The target is a HIT domain-containing protein, with this sequence: MIEWKIILDNRGLSMSNCKFCQIVNREIPSWIIYENEKVICFLPEKLEVYGHTIVAPKQHYVDLYDVPDGILCELIKVSKKLTMSYKEKINATGMNVMLASGVDAQQSVFHFHIHLLPRFKDDKLNTWPTLPKVMIDKDEVLQKLKLD

We start from this 88-residue minibinder: SRRERRRRLEEELQKVKKKMAEKMVRTLRRRIKFLESVTAEHDPKTGKWIVTVKFDESETRKLMRLYRKFKREFARGMARVRRRFARQ

In silico complex, binder last:
């Protein structure tokens, strides 16, 4: 069973019993790497990749469809800041910057966030698995997707 | 007066919040098959409404689709009231 608490206030809809919001409010233990007025960065509960970092807005937005453009810009700027820092601090030689929006993209926490996965030479991590082969008509796809 | 106009604006925004909360409860009860509970409550101190929904994990995709729809609908309703009280 999953429980959602959806808040209706003058600012819109949001969710109040979010684990990431609890970290922002210091209601549960956390390992915070960096924060500013709008953004917080912390270690995930399960550390599966050395230096894996969550970059999240302090305000609760659900996914990419929900987050304001200005907040997206701040999140990317902070992600770059950490990327440069980790190159120096832990000798990372690359960084995967990843996000998921929606359950079909395997989003499991419905507080928008970016994953930073530091990379190292010969680390054997595969973040781009072999995708299934499909027959794709590029002209049909372009026609459906092209923006005016 | 300016104070009276602001009070009336808040009253109308409260009506939108209440109406949306009630619609969310009805819609979730109708559309979500494996629903344990859904309730709505009002906090008069803050003017907030809280819809609490408990559901089976298998319903998450449908819940997300409905949540986004509710969010857009609520934003439109709140904006409509604000435009009505906006100065020209």
């Amino acid at each position: 069973m999953i429980e959602w608490k959806i808040i209706l206030d003058n600012r819109g809809l949001s969710m109040s019993n979010c684990k990431f919001c609890q970290i922002v409010n210091r209601e549960i233990p956390s390992w915070i790497i960096y924060e500013n007025e709008k953004v917080i960065c912390f270690l995930p509960e399960k550390l599966e990749v050395y230096g894996h970092t969550i970059v999240a807005p302090k305000q609760h937005y659900v996914d990419l469809y929900d987050v304001p453009d200005g907040i997206l810009c701040e999140l990317i700027k902070v992600s770059k800041k950490l990327t440069m820092s980790y190159k120096e601090k832990i000798n990372a030689t690359g960084m995967n910057v990843m996000l998921a929006s929606g359950v079909d993209a395997q989003q499991s926490v419905f507080h928008f966030h970016i994953h930073l996965l530091p990379r190292f030479k010969d680390d054997k991590l595969n973040t781009w698995p072999t995708l299934p082969k499909v027959m794709i008509d590029k002209d049909e796809v372009l026609q459906k997707l092209k923006l005016d | 007066s300016r104070r009276e106009r602001r009070r009336r604006l808040e009253e109308e925004l409260q009506k939108v919040k209440k109406k949306m909360a009630e619609k969310m409860v009805r819609t979730l009860r109708r559309r979500i098959k494996f629903l344990e509970s859904v309730t709505a409550e009002h906090d008069p101190k803050t003017g907030k409404w809280i819809v609490t929904v408990k559901f089976d994990e298998s319903e998450t995709r449908k819940l997300m689709r409905l949540y986004r729809k509710f969010k857009r609908e609520f934003a439109r309703g709140m904006a409509r009231v604000r435009r009505r009280f906006a100065r020209q």

All structures and effects on binding here are computed predictions, not measurements.

Our first mutant has isoleucine in place of Thr60, and computed binding is essentially unchanged. From the binder's second helix, either side chain rests against the target's Val103 and Phe110, so the extra hydrocarbon finds no new partner. The starting design remains the template, the best design so far, on which each mutant is built.

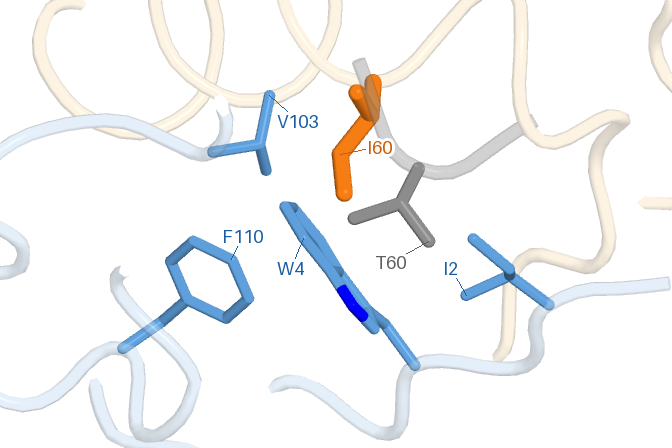
Isoleucine in place of Thr60, with the old side chain gray, the new one orange, and target Ile2, Trp4, Val103 and Phe110 blue. Only one of the repeated predictions is pictured each time, with dashes for its possible hydrogen bonds; the discussion ignores those that don't recur across predictions.

With tyrosine in place of Phe74, farther along that helix, the mutant scores level with the template. The ring still lies against target Leu8, Gly12 and Leu13, and its hydroxyl adds a hydrogen bond to the backbone of target Asp9. That bond alone brings no clear gain.

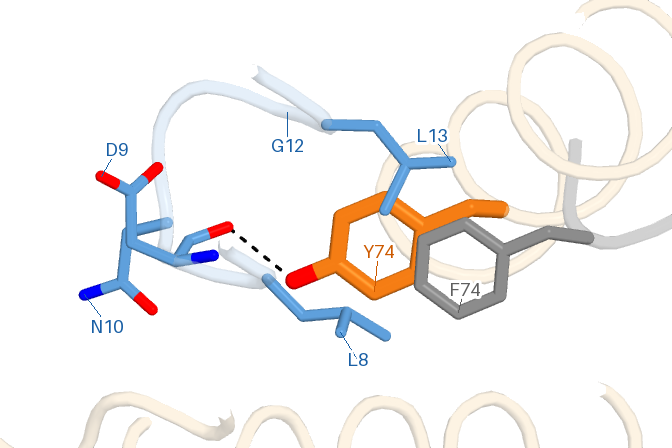
Tyrosine in place of Phe74, beside target Leu8, Asp9, Gly12 and Leu13.

Now take glutamine in place of Lys17, isoleucine in place of Lys71 and glutamine in place of Met78. The modelled interface is no better or worse. Gln17, in the binder's first helix, keeps the hydrogen bond to target Asn10, and binder Gln78 bonds to the target backbone at Asp9 and Asn10. Binder Ile71 trades a salt bridge with target Asp66 for contact with target Tyr61, so gains and losses may cancel.

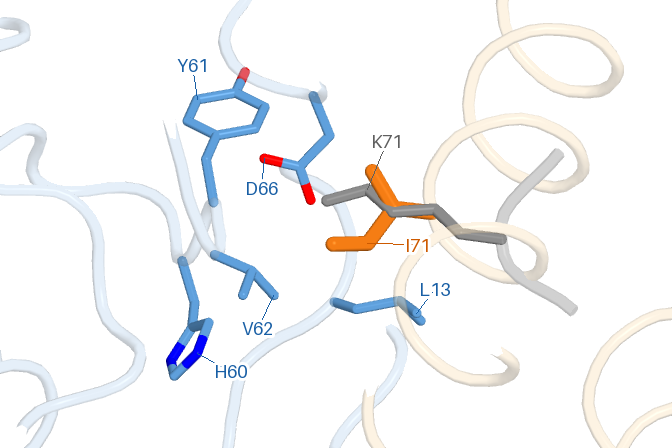
Isoleucine in place of Lys71, near target Leu13, Tyr61 and Asp66.

Glutamate in place of Arg31, with alanine in place of both Lys48 and Met64, leaves computed binding about where it was. Binder position 31 has no lasting target contact either way. Ala48, on the binder's second strand, loosens its hold on target Ile7 and Asp9, and binder Ala64 gives up methionine's close fit against target Trp4, Val62 and Phe110. Those long side chains appear dispensable here.

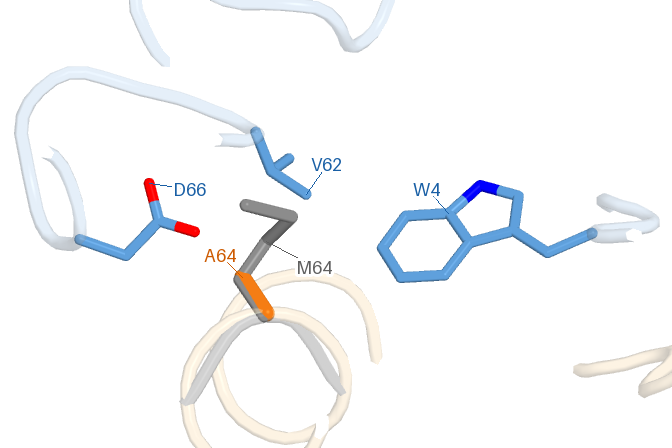
Alanine in place of Met64 near target Trp4, Val62 and Asp66, with the old binder overlaid on the new pose.

Next come arginine in place of Lys17, alanine in place of Met64 and tyrosine in place of Phe74. Computed binding goes up. Binder Arg17 keeps lysine's contacts with target Asp9 and Asn10, and the tyrosine again bonds to the target backbone. Near the small alanine, partners shift: binder Thr60 reaches target Val62, and binder Arg61 moves its salt bridge from target Asp104 to Asp63. Perhaps the helix settles differently, but no single replacement can take the credit. All three carry forward into the new template.

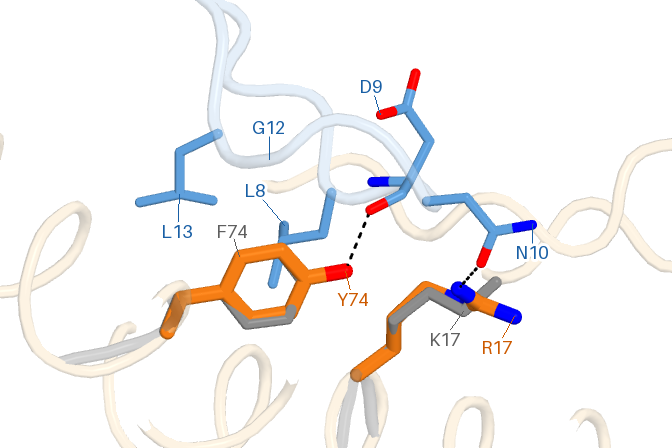
Tyrosine in place of Phe74 and arginine in place of Lys17 around target Leu8, Asp9, Asn10 and Leu13, with the old binder overlaid on the new pose.

With lysine in place of Asp56, histidine in place of Glu57 and phenylalanine in place of Arg68, the modelled interface deteriorates. The lysine, in a binder loop, meets target Met1, and the histidine touches target Met1, Ile2 and Val103. Phenylalanine still leans on target Tyr61, but cannot reproduce arginine's salt bridge to target Asp66 or its hydrogen bond to the backbone of target His60. Losing those polar links plausibly outweighs the added contact.

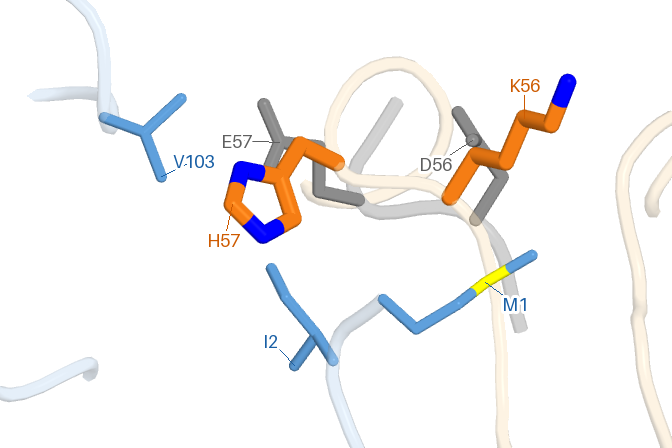
Histidine in place of Glu57 and lysine in place of Asp56, by target Met1, Ile2 and Val103.

A mutant with leucine in place of Arg61, histidine in place of Tyr74 and glycine in place of Arg82 scores below the template. Each replacement takes something from the second helix. Leucine cannot pair with the charge of target Asp63, the smaller histidine ring loses target Leu8 and Asp9, and glycine has no side chain to bond with the backbone of target Asn10. We cannot say which loss matters most.

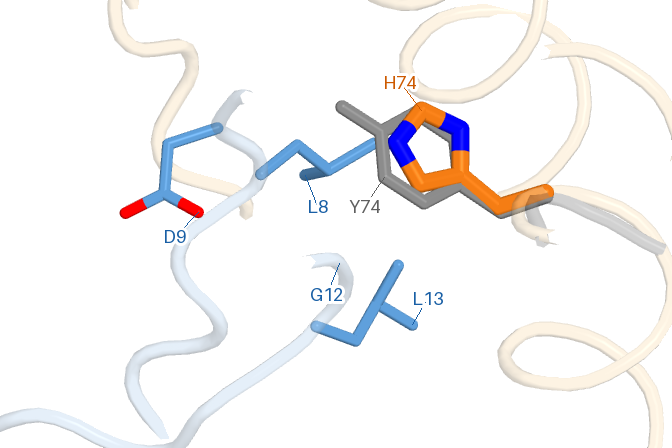
Histidine in place of Tyr74 near target Leu8, Asp9, Gly12 and Leu13, with the old binder overlaid on the new pose.

Put valine in place of Ile50, leucine in place of Val53 and glycine in place of Arg68, and computed binding goes down. On the strand, the new valine makes only glancing contact, while the leucine keeps the backbone pairing with target Trp4 and adds target Ile6. Glycine, however, gives up arginine's links to target His60, Tyr61 and Asp66, and may loosen the helix. Binder Arg61 also lets go of target Asp63, so the helix seems the likelier source of trouble.

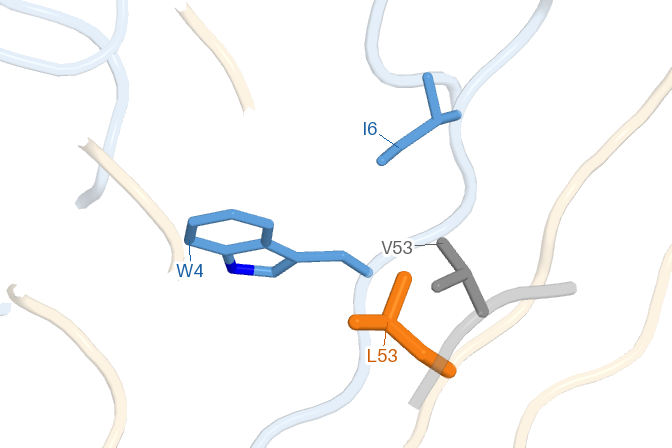
Leucine in place of Val53, against target Trp4 and Ile6.

Proline in place of Glu57 makes no real difference to the modelled interface. Both residues touch target Ile2. This position begins the binder's second helix, where proline is generally easier to accommodate than in the middle.

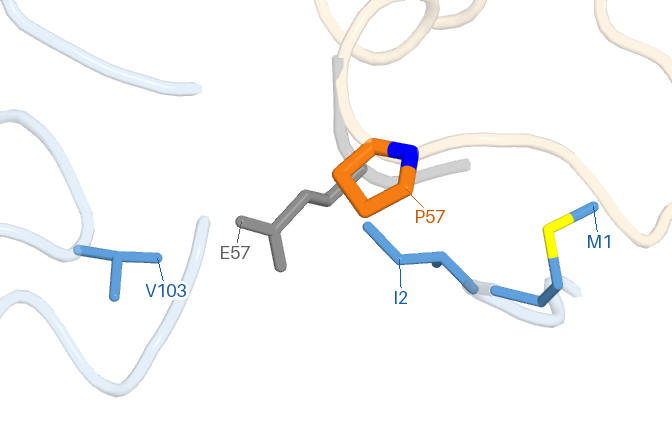
Proline in place of Glu57, near target Met1, Ile2 and Val103.

What about arginine in place of Lys48? Computed binding holds steady. One long, positive side chain succeeds another on the strand and lies against the same target residues, Ile7 and Asp9.

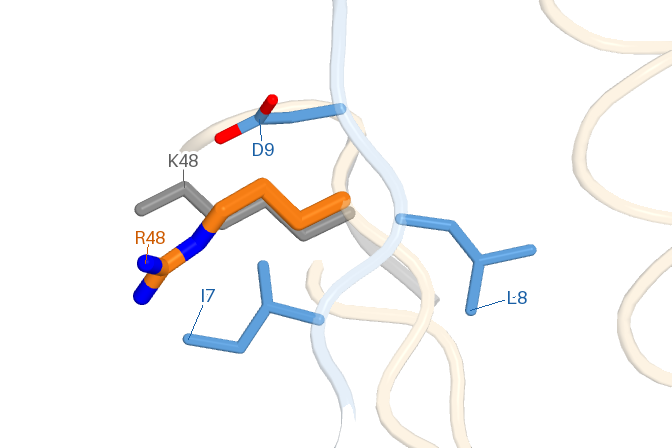
Arginine in place of Lys48, alongside target Ile7, Leu8 and Asp9.

The next mutant has asparagine in place of Phe55, methionine in place of Leu63 and phenylalanine in place of Tyr67, and it scores on a par with the template. Asparagine keeps the backbone bond to target Ile2 and exchanges the ring's hydrophobic contacts for a hydrogen bond to target Trp4. Methionine covers that tryptophan as leucine did. Binder Phe67, lacking a hydroxyl, loses the bond to the backbone of target Leu13 but stays against target Ile6, Leu13, Ser14 and Met15, suggesting that the ring matters more.

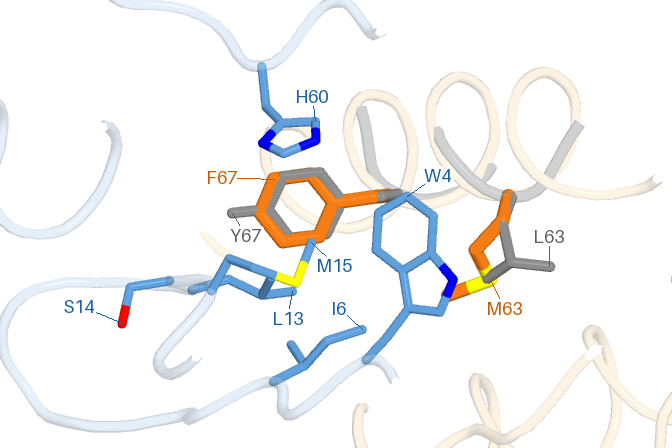
Phenylalanine in place of Tyr67 and methionine in place of Leu63, among target Trp4, Ile6, Leu13, Met15 and His60.

With glutamate in place of Asp56, computed binding hardly moves. The longer loop side chain makes fuller contact with target Met1, but that end of the target chain seems to offer little reward.

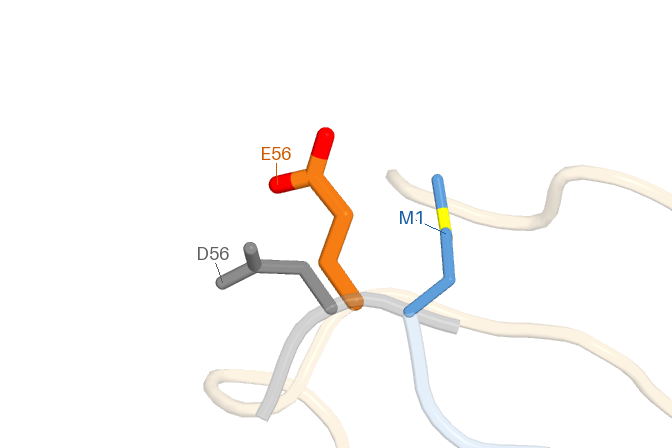
Glutamate in place of Asp56, next to target Met1.

Glutamate in place of Ile50 also scores about the same as the template. It lies along target Lys5 and Ile7, which isoleucine only brushes. No salt bridge to that lysine appears, and this strand position seems tolerant of charge.

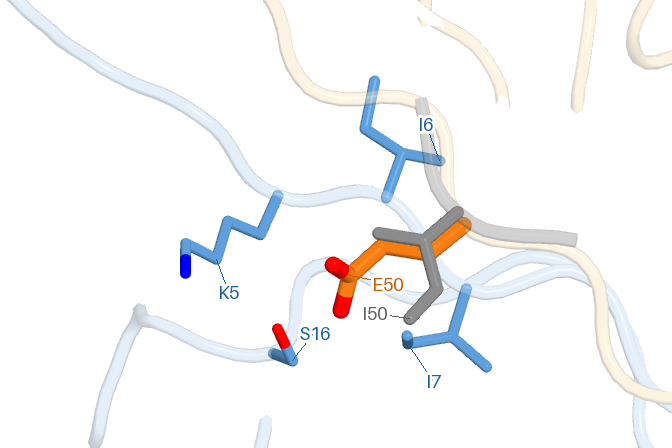
Glutamate in place of Ile50, across from target Lys5, Ile6 and Ile7.

Consider glutamate in place of Arg17, asparagine in place of Val51 and glycine in place of Leu63. The modelled interface neither improves nor deteriorates. Despite its reversed charge, binder position 17 still touches target Asp9 and bonds to target Asn10, now at its backbone. The asparagine preserves the pairing with target Ile6, which uses only main-chain atoms. Glycine gives up most of the contact with target Trp4, at no evident cost in this combination.

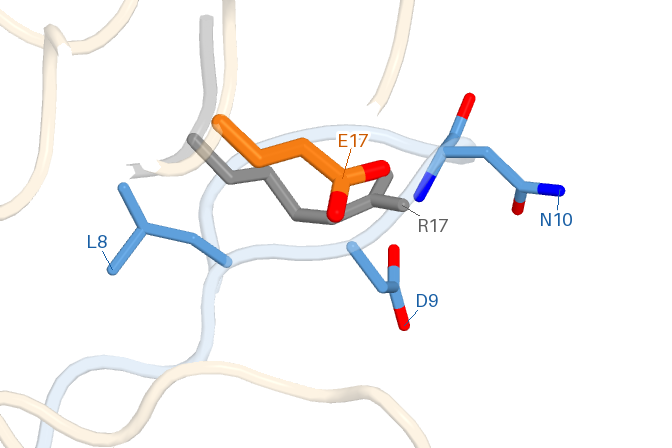
Glutamate in place of Arg17, near target Leu8, Asp9 and Asn10.

With leucine in place of Trp49, tryptophan in place of Phe70 and histidine in place of Lys71, computed binding goes down. The local contacts don't explain it. On the strand, leucine keeps both the backbone bond and the contact with target Leu8. On the helix, tryptophan only grazes the target, and histidine retains target Leu13 while adding Tyr61. Farther away, binder Thr60 and Arg61 lose target Val62 and Asp63, which may indicate a shifted helix.

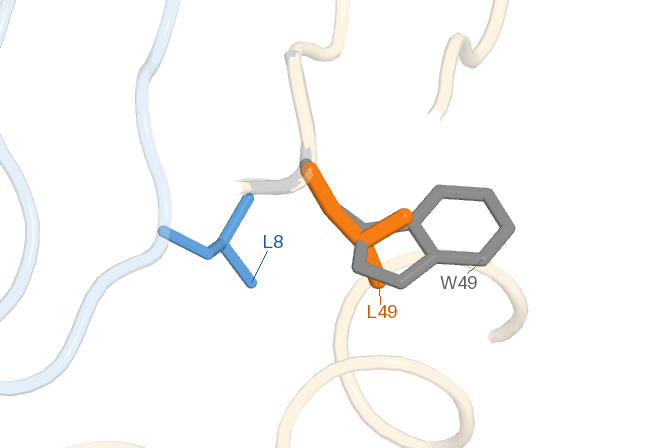
Leucine in place of Trp49 beside target Leu8, with the old binder overlaid on the new pose.

Here we have alanine in place of Ile50, glutamate in place of Arg61 and valine in place of Ala64, and the modelled interface deteriorates. The new alanine touches target Lys5, and valine fits against target Trp4, Val62 and Phe110. But glutamate forfeits the salt bridge to target Asp63, whose negative charge it shares. Binder Arg68 takes over that aspartate, leaving target Tyr61 and Asp66. The extra hydrophobic contact apparently fails to make up for the disturbed charge pairs.

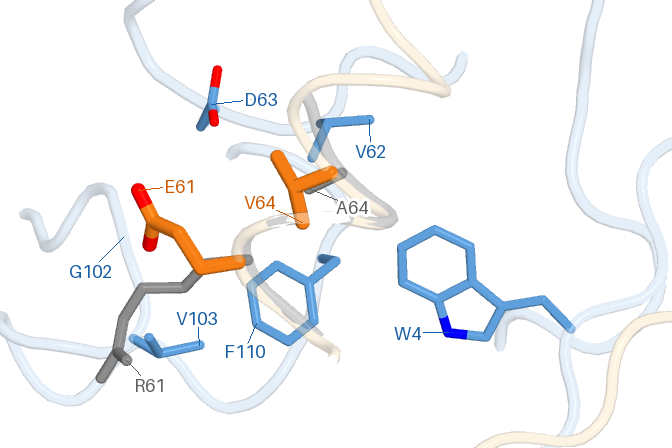
Valine in place of Ala64 and glutamate in place of Arg61 near target Trp4, Val62, Asp63 and Phe110, with the old binder overlaid on the new pose.

Now isoleucine in place of Thr60 comes up again, on the current template, and the mutant scores above it. Threonine here touches only target Val62, whereas the larger, nonpolar isoleucine reaches a hydrophobic cluster of target Ile2, Trp4, Val62 and Phe110. The same replacement made no difference in the starting design. Binder Ala64, a helical turn away, may leave room that methionine occupied, though the two templates also differ at positions 17 and 74. The isoleucine joins the template.

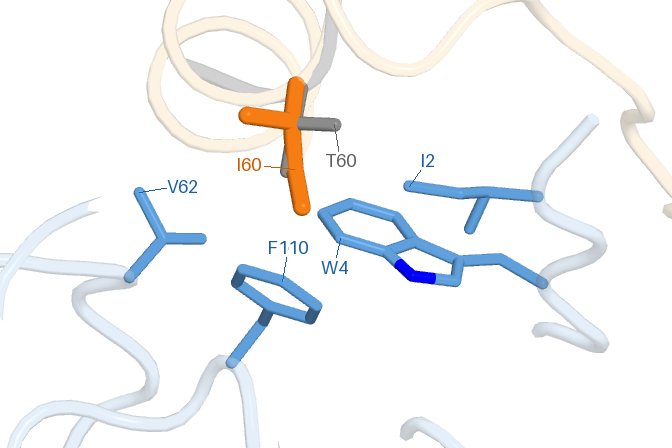
Isoleucine in place of Thr60, among target Ile2, Trp4, Val62 and Phe110.

With glycine in place of Phe55, tyrosine in place of Lys71 and threonine in place of Met78, computed binding goes down sharply. Tyrosine keeps target Leu13 and adds Asp66, and threonine loses only faint contacts. Glycine retains the backbone pairing but removes the ring that covered target Ile2 and Trp4. Unlike the earlier asparagine, it offers that tryptophan no hydrogen bond, and its flexibility may unsettle the strand. Binder Lys54 also loses its salt bridge to target Glu3, and binder Ile60 leaves target Val62. The glycine is a reasonable suspect, though it is never tested alone.

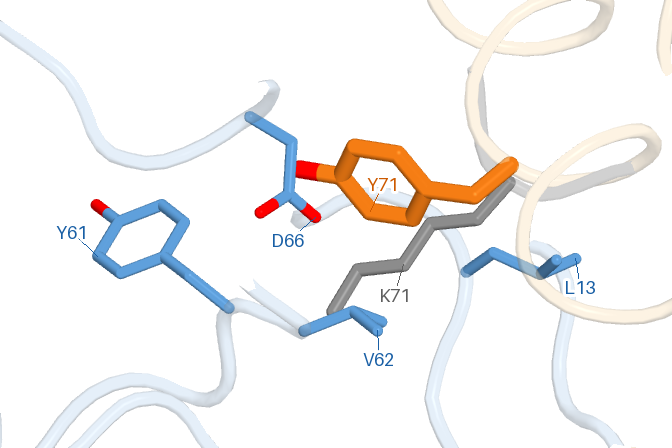
Tyrosine in place of Lys71 near target Leu13, Tyr61 and Asp66, with the old binder overlaid on the new pose.

The best design overall therefore carries arginine in place of Lys17, isoleucine in place of Thr60, alanine in place of Met64 and tyrosine in place of Phe74. Its computed binding is far above that of the starting design, and its interface is predicted with confidence.

Here is its sequence: SRRERRRRLEEELQKVRKKMAEKMVRTLRRRIKFLESVTAEHDPKTGKWIVTVKFDESEIRKLARLYRKFKREYARGMARVRRRFARQ

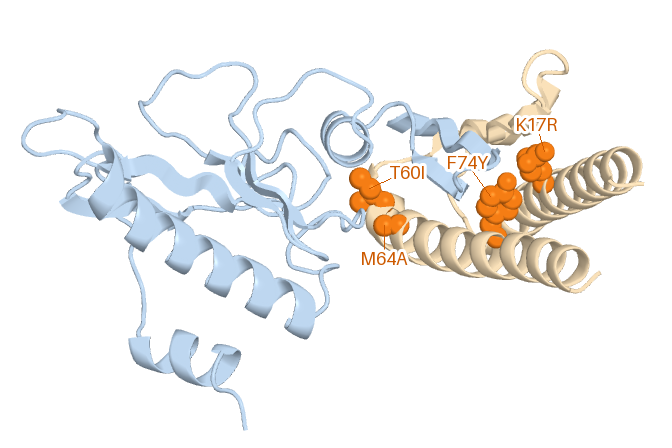
The whole final complex, with the target pale blue, the binder pale orange and the side chains that differ from the start as orange spheres.

So what does this target want? The predictions favor a binder strand whose backbone, at positions 49, 51, 53 and 55, pairs with target Leu8, Ile6, Trp4 and Ile2. Side chains at binder positions 48, 50 and 51 can vary, as can nearby 56 and 57. Position 55 suits phenylalanine and, in one combination, accepts asparagine.

Along the binder's second helix, they favor hydrophobic isoleucine at 60, together with small alanine at 64, facing the cluster around target Trp4 and Val62. They favor arginines at 61 and 68, answering target Asp63 and Asp66, and aromatic rings at 67 and 74 against the stretch around target Leu13. Binder position 17 bonds to target Asn10 with any of several long polar side chains.

The choices to avoid, all judged from combined replacements, are removing either of those arginines, putting glycine at 55 and perhaps shrinking the ring at 74. Every mutant that scores below its template separates binder position 60 from target Val62 and reduces contact between binder position 61 and target Asp63. The predictions favor keeping that pair of neighbors in place.